# A nanobody against a bacterial ribonuclease P protein

## The starting design

The target was the protein component of bacterial ribonuclease P, the enzyme that trims the 5′ leader from precursor tRNAs. The binder was a nanobody, and both chains are numbered sequentially, not by an antibody scheme. All structures and binding effects here were computed, not measured, and may be mistaken.

Target sequence: MARLTFRNEERIRKRADFQRISRVGAKIQTPHFRVTICPNGLSHSRLGVTVGKKIGSAVQRNRVKRLVREFFRLNKDALPGSSDLLVMAREGAGSLNFWQVSEELKGLFRGR

Starting nanobody: EVQLVESGGGLVQAGGSLRLSCAASGRTLSDAFAGWFRQAPGKERTFVARIGGSGSSTYYADSVKGRFTISRDNAKNTVYLQMNSLKPEDTAIYYCAAWQISATRRFHWYWGQGTQVTVSS

Computed backbone of the complex, before any changes:
């Protein structure tokens, strides 16, 4: 089983879903991200990523999205149960490498 | 350890009412979000309603707004779902859930085992 892929059903795409998760989820801030999480009751976790124009150029914003998606792809099985995850980039996120993104986010979910 | 136990399900005619209860035991959930999800036959579990730890912040799925009311009684460590104007489409197993970020900044959640609600036409 290719558990390290990022499948279409794992993407949060509907505006209604973003709105619901933002309103119902537990929120925590890290230095470069705001993370909203709620249980979804599905057979798999889902990810939505938001990177506002203030974070940087289109290239920097797309890079941040790719790094967060890569984190999710590699770590989704370590998340506690099936969850909807919204990740919003904060100031400075455009300068992070993958290890910095990964270290910042993985601590939120390990230790059940 | 937290255990969630739902009750109050049953068979009811369309237009009727039911009140679901979700009693938490083991640990008080005063700062946790609590909520209800439901799973209709052959469908995935979907969100119904959520209430914040203080009891004043609520949110509802569009399909139940105006008909369902979520509340909590922190003295009894219990969450309620008042369901009015029930429709056959509300037929589902209803699951209680609680979720929070712990003092160690980790995300935790818990599920009940479910209670059946059947709405006949």
């Amino acid at each position: 089983m290719a558990r390290l892929t990022f499948r279409n059903e794992e993407r949060i795409r509907k505006r209604a879903d973003f709105q619901r998760i933002s309103r119902v989820g537990a929120k925590i801030q890290t230095p470069h991200f705001r993370v909203t999480i709620c249980p979804n009751g599905l057979s798999h976790s889902r990810l939505g990523v938001t990177v506002g124009k203030k974070i940087g150029s289109a290239v920097q914003r797309n890079r941040v999205k790719r790094l967060v998606r890569e984190f999710f792809r590699l770590n989704k099985d370590a998340l506690p149960g099936s969850s909807d995850l919204l990740v919003m980039a904060r100031e400075g996120a455009g300068s992070l490498n993958f290890w910095q993104v990964s270290e910042e986010l993985k601590g939120l979910f390990r230790g059940r | 350890e937290v255990q969630l136990v739902e009750s109050g399900g049953g068979l009811v005619q369309a237009g009727g009412s039911l009140r679901l209860s979700c009693a938490a035991s083991g640990r008080t959930l005063s700062d946790a979000f609590a909520g209800w999800f439901r799973q209709a036959p052959g469908k995935e579990r979907t969100f119904v309603a959520r209430i914040g730890g203080s009891g004043s912040s609520t949110y509802y799925a569009d399909s139940v707004k105006g008909r369902f009311t979520i509340s909590r009684d922190n003295a009894k460590n219990t969450v309620y779902l008042q369901m009015n104007s029930l429709k056959p489409e509300d037929t589902a197993i209803y699951y209680c859930a609680a979720w929070q970020i712990s003092a160690t900044r980790r995300f935790h959640w818990y599920w009940g085992q479910g209670t059946q609600v059947t709405v006949s036409s």

The nanobody lay across a helix, several strands and their adjoining loops. Its framework F47 and CDR2 residues R50 and Y59 covered the target helix bearing R20, R23 and V24. Framework residues F37, E44, R45 and W111 met the target's P39–L42 stretch. In CDR3, W99 bridged the target's V24, C38 and P39, while I101 and R105 followed its A26–Q29 strand. The binder's R106, F107 and W109 reached toward the target's I37, P80 and C-terminal segment.

## CDR3 along the strands

I101L/R106K greatly reduced predicted binding relative to the starting design. The binder's I101 had rested against the target's A26, K27 and I28, whereas leucine kept only I28. Lysine at 106 lay against target R110 but lost arginine's hydrogen bond to that backbone and its contact with G111. Leucine branches farther from the main chain than isoleucine and may have fitted the strand less well, although neither mutation was tested alone.

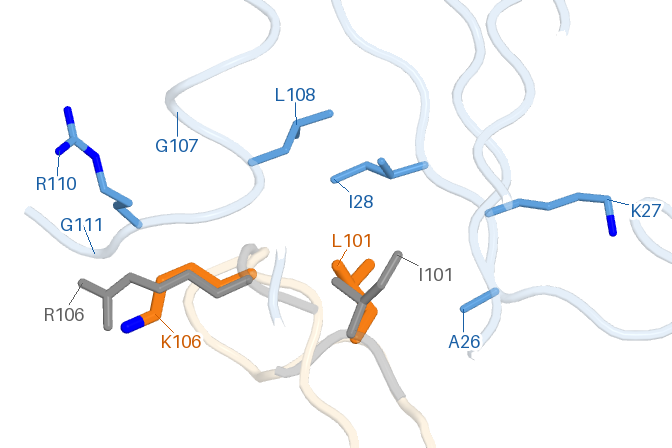
I101L/R106K near target A26, K27, I28 and R110, with old side chains in gray, new ones in orange and target residues in blue. Here and below, any dashes link polar atoms that lie close in one sampled model; only those that persist from model to model count as bonds in the text.

F107L was computed to be unfavorable. The binder's phenylalanine had contacted target A26, I37 and C38 and made a main-chain hydrogen bond with L108. Leucine touched I37, P80 and L108 without that bond, and the neighboring binder R106 lost its hold on target R110 and G111. A flat ring probably filled this site better than a branched side chain. The starting sequence remained the working design.

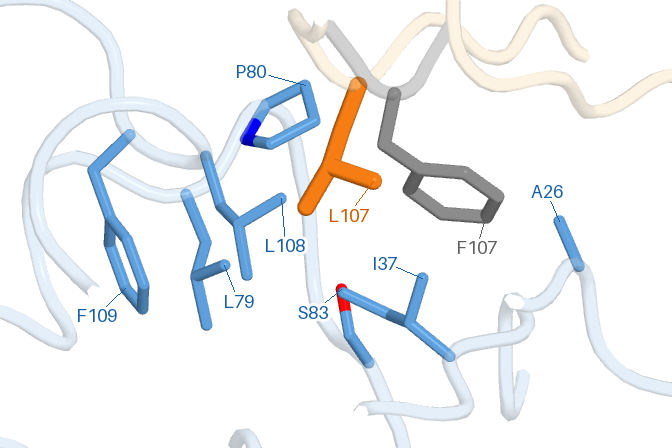
F107L among target A26, I37, P80 and L108.

## CDR2 over the helix

Predicted binding fell sharply with Y59P. The binder's tyrosine had covered target R20, R23 and V24, but proline reached only V24, and the hydrogen bond from binder R50 to the target's R23 backbone also disappeared. An aromatic ring can lie along the hydrocarbon portions of arginines. Proline offers much less surface and may also have distorted the binder's backbone.

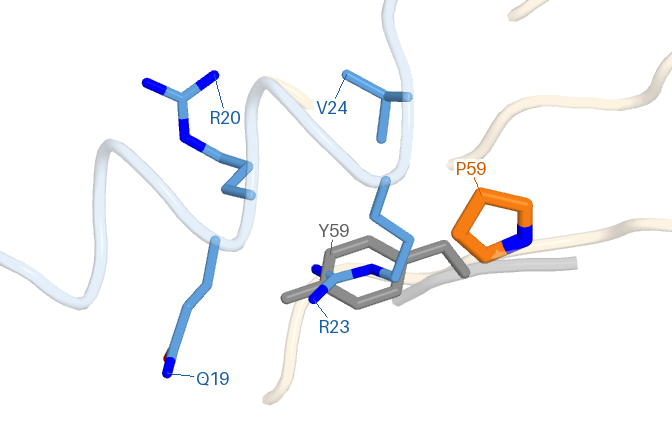
Y59P beside target R20, R23 and V24.

R50W was computed to be strongly unfavorable. The binder's arginine had bonded to the backbone of target R23 and leaned on V24. With tryptophan, the complex could not be modelled with confidence, so no new contacts could be assigned. The rigid, bulky indole may simply have lacked room. Neither CDR2 mutation was kept.

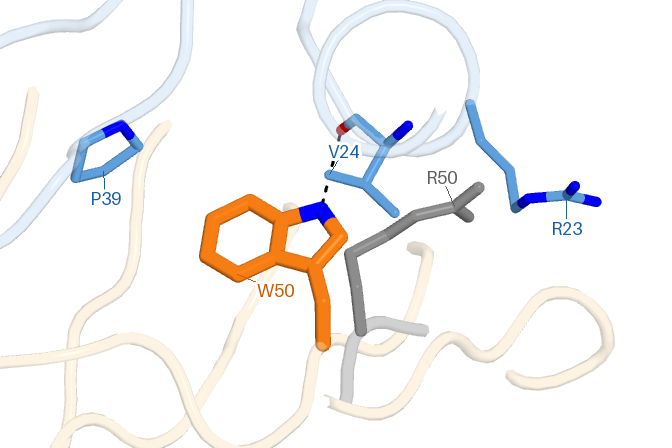
R50W with target R23, V24 and P39.

## CDR3 near the C-terminal segment

R106H/F107Y improved predicted binding and became the working design. Histidine at 106 rested on target R110, giving up arginine's backbone hydrogen bond. Tyrosine at 107 lost the A26, C38 and L108 interactions but stayed on target I37 and gained a hydrogen bond to S83. The binder's I101 also reached I37. A ring with a polar tip seemed suited to this mixed surface, but the gain could not be assigned to either mutation.

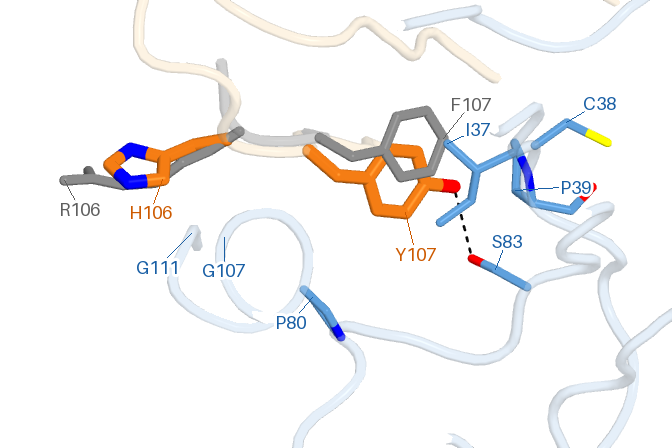
R106H/F107Y with target I37, C38, P80, S83 and G107.

## The CDR1 and CDR2 edges

F33N was computed to be favorable and was carried forward. The binder's phenylalanine had sat against target G25 and A26, while asparagine only grazed V24, G25 and A26. No new interaction explained the gain. A smaller, neutral polar residue may have been easier to accommodate where the target's helix turns into a strand.

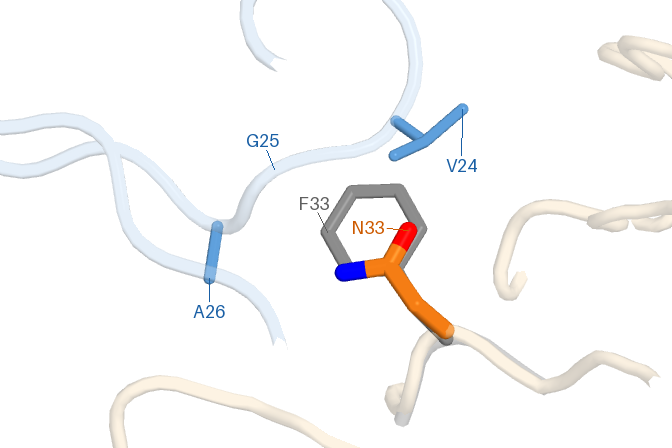
F33N next to target V24, G25 and A26.

S54D left predicted binding essentially unchanged and was not adopted. Neither serine nor aspartate at this CDR2 position made a lasting contact with the target. Although the target is rich in basic residues, a negative charge placed away from its surface brought no evident benefit.

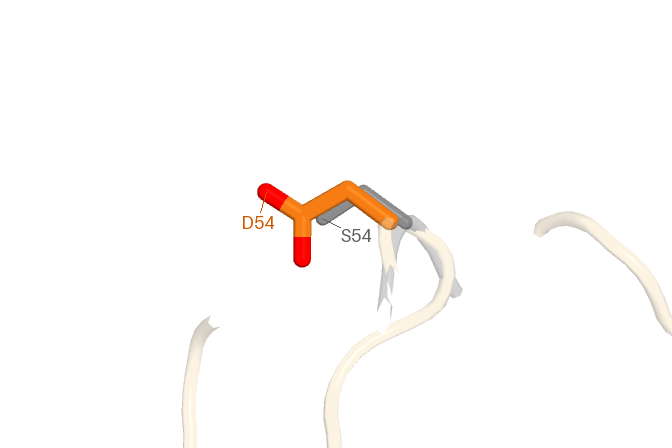
S54D, with no target residue close enough to be drawn.

With N33D/Y110I, predicted binding was greatly reduced. Aspartate at 33 skimmed target V24, G25 and A26 as asparagine had. The binder's Y110, in CDR3, had brushed target R112; isoleucine lost that touch, and binder H108 came against R112 instead. These small shifts did not explain so large a loss. A carboxylate near backbone carbonyls could be costly, as could removing a tyrosine that supported CDR3, but the two were not separated.

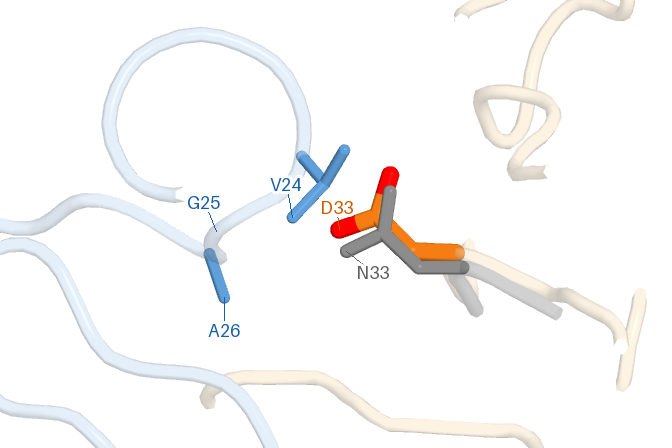
N33D beside target V24, G25 and A26.

## CDR3 around the target's P39 and P80

W109Q improved predicted binding and joined the working design. The binder's tryptophan had contacted target P80 and R112, with a hydrogen bond from its own backbone to R112. Glutamine instead lay on P39 and G81 and hydrogen-bonded to S83 and the S82 backbone. The binder's Y107 released target S83 and settled against C38 and P80. A slimmer, flexible side chain apparently let both residues fit this surface better.

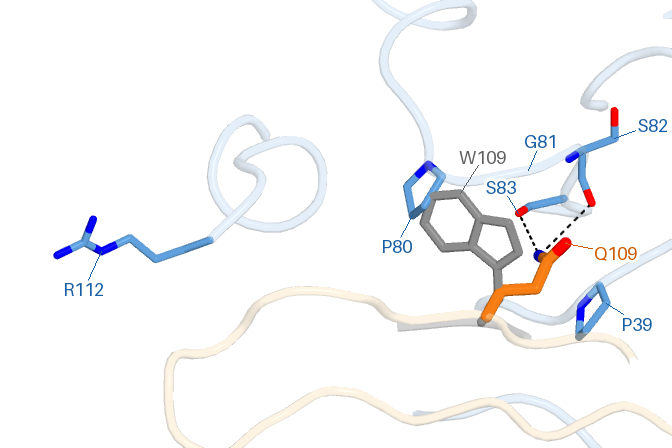
W109Q with target P39, P80, G81, S82, S83 and R112.

T58S/W99V was computed to be highly unfavorable. Binder position 58 only grazed target R23 with either residue. W99 had spanned target V24, C38 and P39 and hydrogen-bonded to the V24 backbone, whereas valine retained only P39. Binder N33 picked up a bond to that backbone, but binder F47 and Y59 lost parts of their grip on the helix, and E44 left target L42. Removing the bridging indole was the likelier cause, though it was not tested alone.

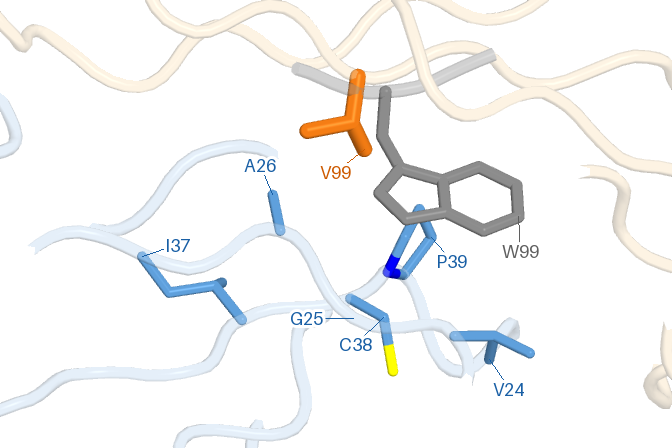
W99V with target V24, C38 and P39.

## The CDR3 stretch from 105 to 109

Returning to phenylalanine with Y107F left predicted binding about the same, and the working design kept tyrosine. Both rings contacted target I37, C38 and P80. With Q109 present in the binder, the hydroxyl appeared dispensable.

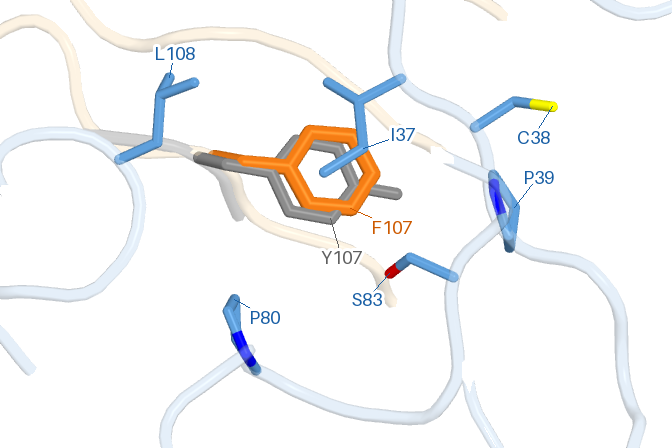
Y107F against target I37, C38 and P80.

H106R, also a reversion, was computed to be neutral and was not kept. Both side chains rested on target R110. Since neither binder position 106 nor 107 showed an effect when reverted alone in this background, the source of the earlier joint gain remained unresolved.

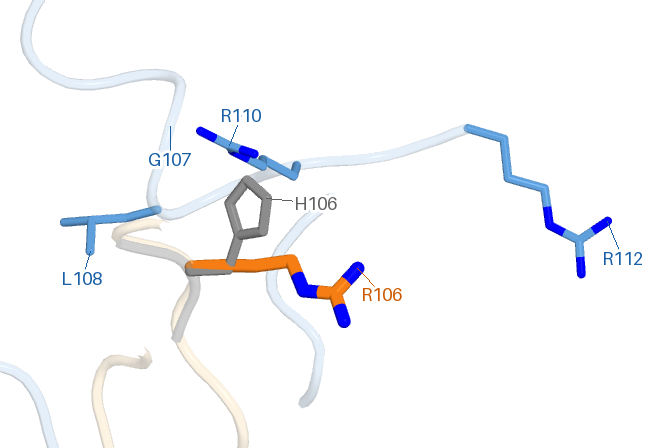
H106R near target G107, R110 and R112.

Predicted binding was likewise unchanged by H106Q. Glutamine only brushed target G107 and R110, where histidine had made firmer contact with R110. That contact probably contributed little, and histidine stayed in the working design.

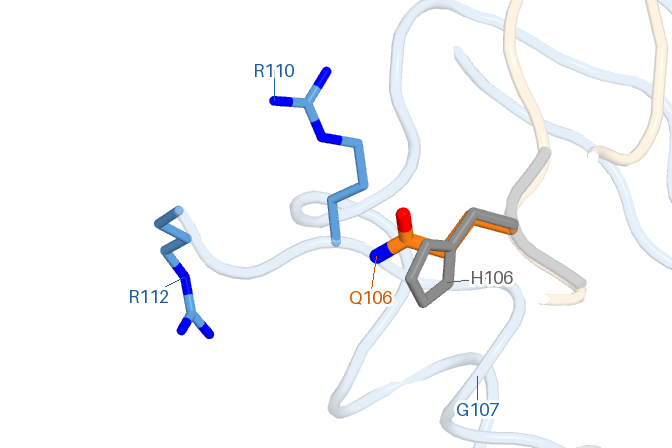
H106Q beside target G107, R110 and R112.

Q109M made no appreciable difference to predicted binding, so glutamine was retained. Methionine kept the contacts with target P39 and G81 but lost the hydrogen bonds to S82 and S83. Meanwhile, binder Y107 regained its bond to S83 and left C38. The shared advantage over tryptophan therefore seemed to be a slender shape more than polarity, although the tyrosine may have compensated for the missing bonds.

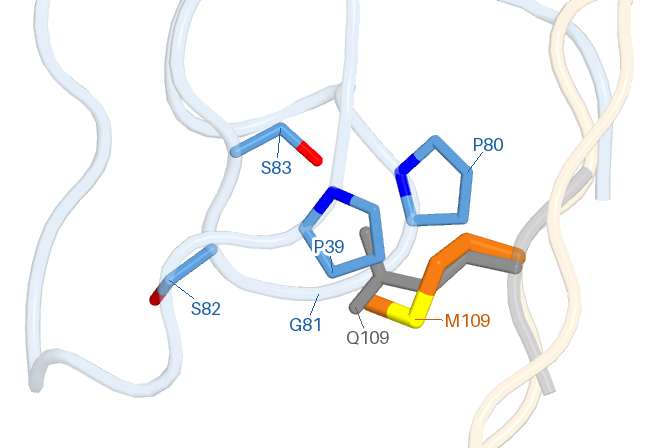
Q109M with target P39, G81, S82 and S83.

R105T was computed to be neutral and was not carried forward. Threonine preserved the contact with target I28 but lost arginine's hydrogen bond to the Q29 backbone. That bond evidently added little, perhaps because water could replace it.

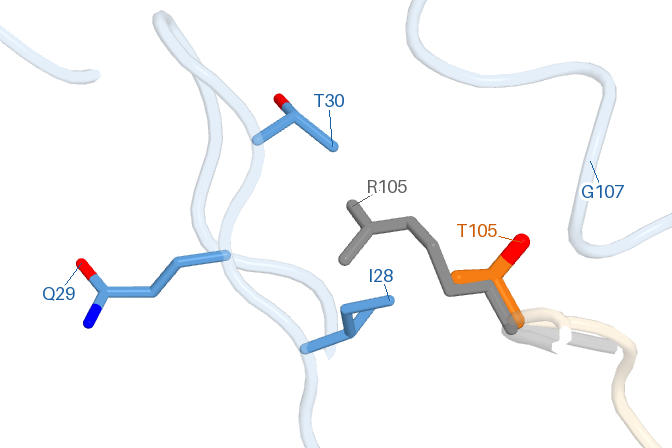
R105T next to target I28, Q29 and T30.

## The helix and the I37 patch

R50G left predicted binding roughly unchanged, and the working design kept arginine. Glycine scarcely reached target V24 and lost the bond to the R23 backbone. Binder F47 and Y59 also came off V24, but binder S57 and T58 formed hydrogen bonds with target R23. Taken with R50W, this suggested that CDR2 could adjust to an empty space more readily than to a bulky ring.

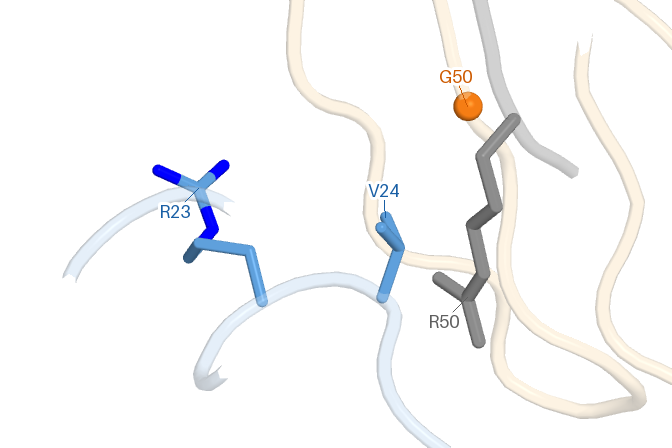
R50G beside target R23 and V24.

Y107N reduced predicted binding and was not adopted. Asparagine still touched target I37 and P80 but lost C38, and binder H106 came away from target R110. A new bond from binder R105 to the target's E104 backbone did not make up the difference. With both leucine and asparagine computed to be unfavorable, position 107 appeared to need an aromatic ring.

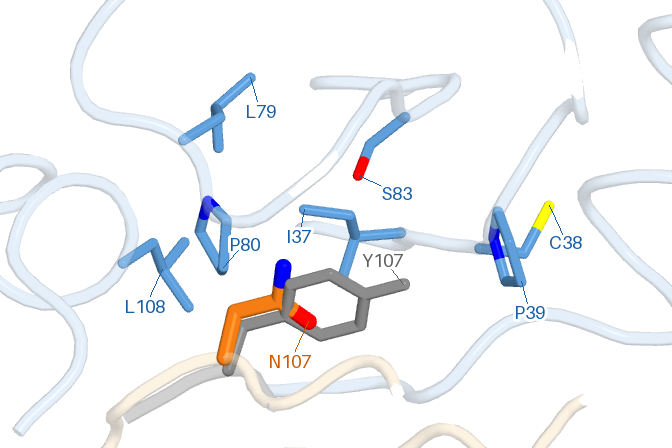
Y107N among target I37, C38 and P80.

## The resulting design

The best design carried F33N/R106H/F107Y/W109Q. Its predicted binding was greatly improved over the start, and its interface was modelled with confidence.

Final nanobody: EVQLVESGGGLVQAGGSLRLSCAASGRTLSDANAGWFRQAPGKERTFVARIGGSGSSTYYADSVKGRFTISRDNAKNTVYLQMNSLKPEDTAIYYCAAWQISATRHYHQYWGQGTQVTVSS

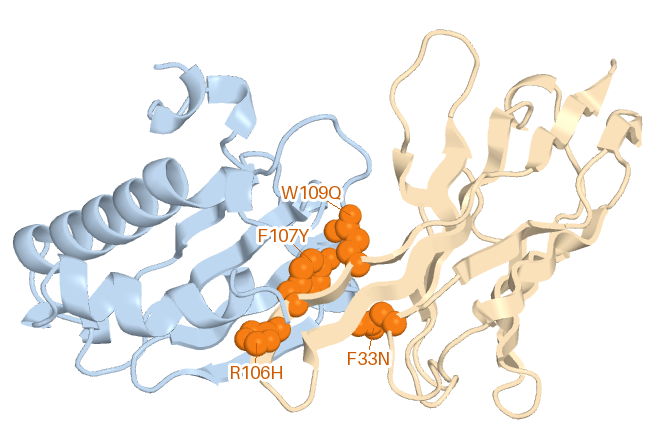
The whole final complex, with the target in pale blue, the binder in pale orange and the side chains that differ from the start as orange spheres.

## What this target wants from a binder

The predictions favored aromatic cover in two places: binder Y59 over the target's R20, R23 and V24, and tyrosine or phenylalanine at 107 against target I37, C38 and P80. They also supported keeping W99 as the bridge from target V24 to P39, and I101 along the A26–I28 strand, though that evidence came from paired mutations. The framework contacts with target P39–L42 persisted in the final design but were never tested directly.

Elsewhere, less bulk was favored. Binder position 109 preferred slender glutamine or methionine to tryptophan beside target P39 and G81, and position 33 preferred asparagine to phenylalanine. Positions 54, 105 and 106 tolerated the single mutations tried, and position 50 accepted glycine. Several individual hydrogen bonds could be lost without a predicted cost, suggesting that fit mattered more.

The predictions argued against tryptophan at binder position 50, proline at 59, and leucine or asparagine at 107. They also disfavored the pairs I101L/R106K, N33D/Y110I and T58S/W99V.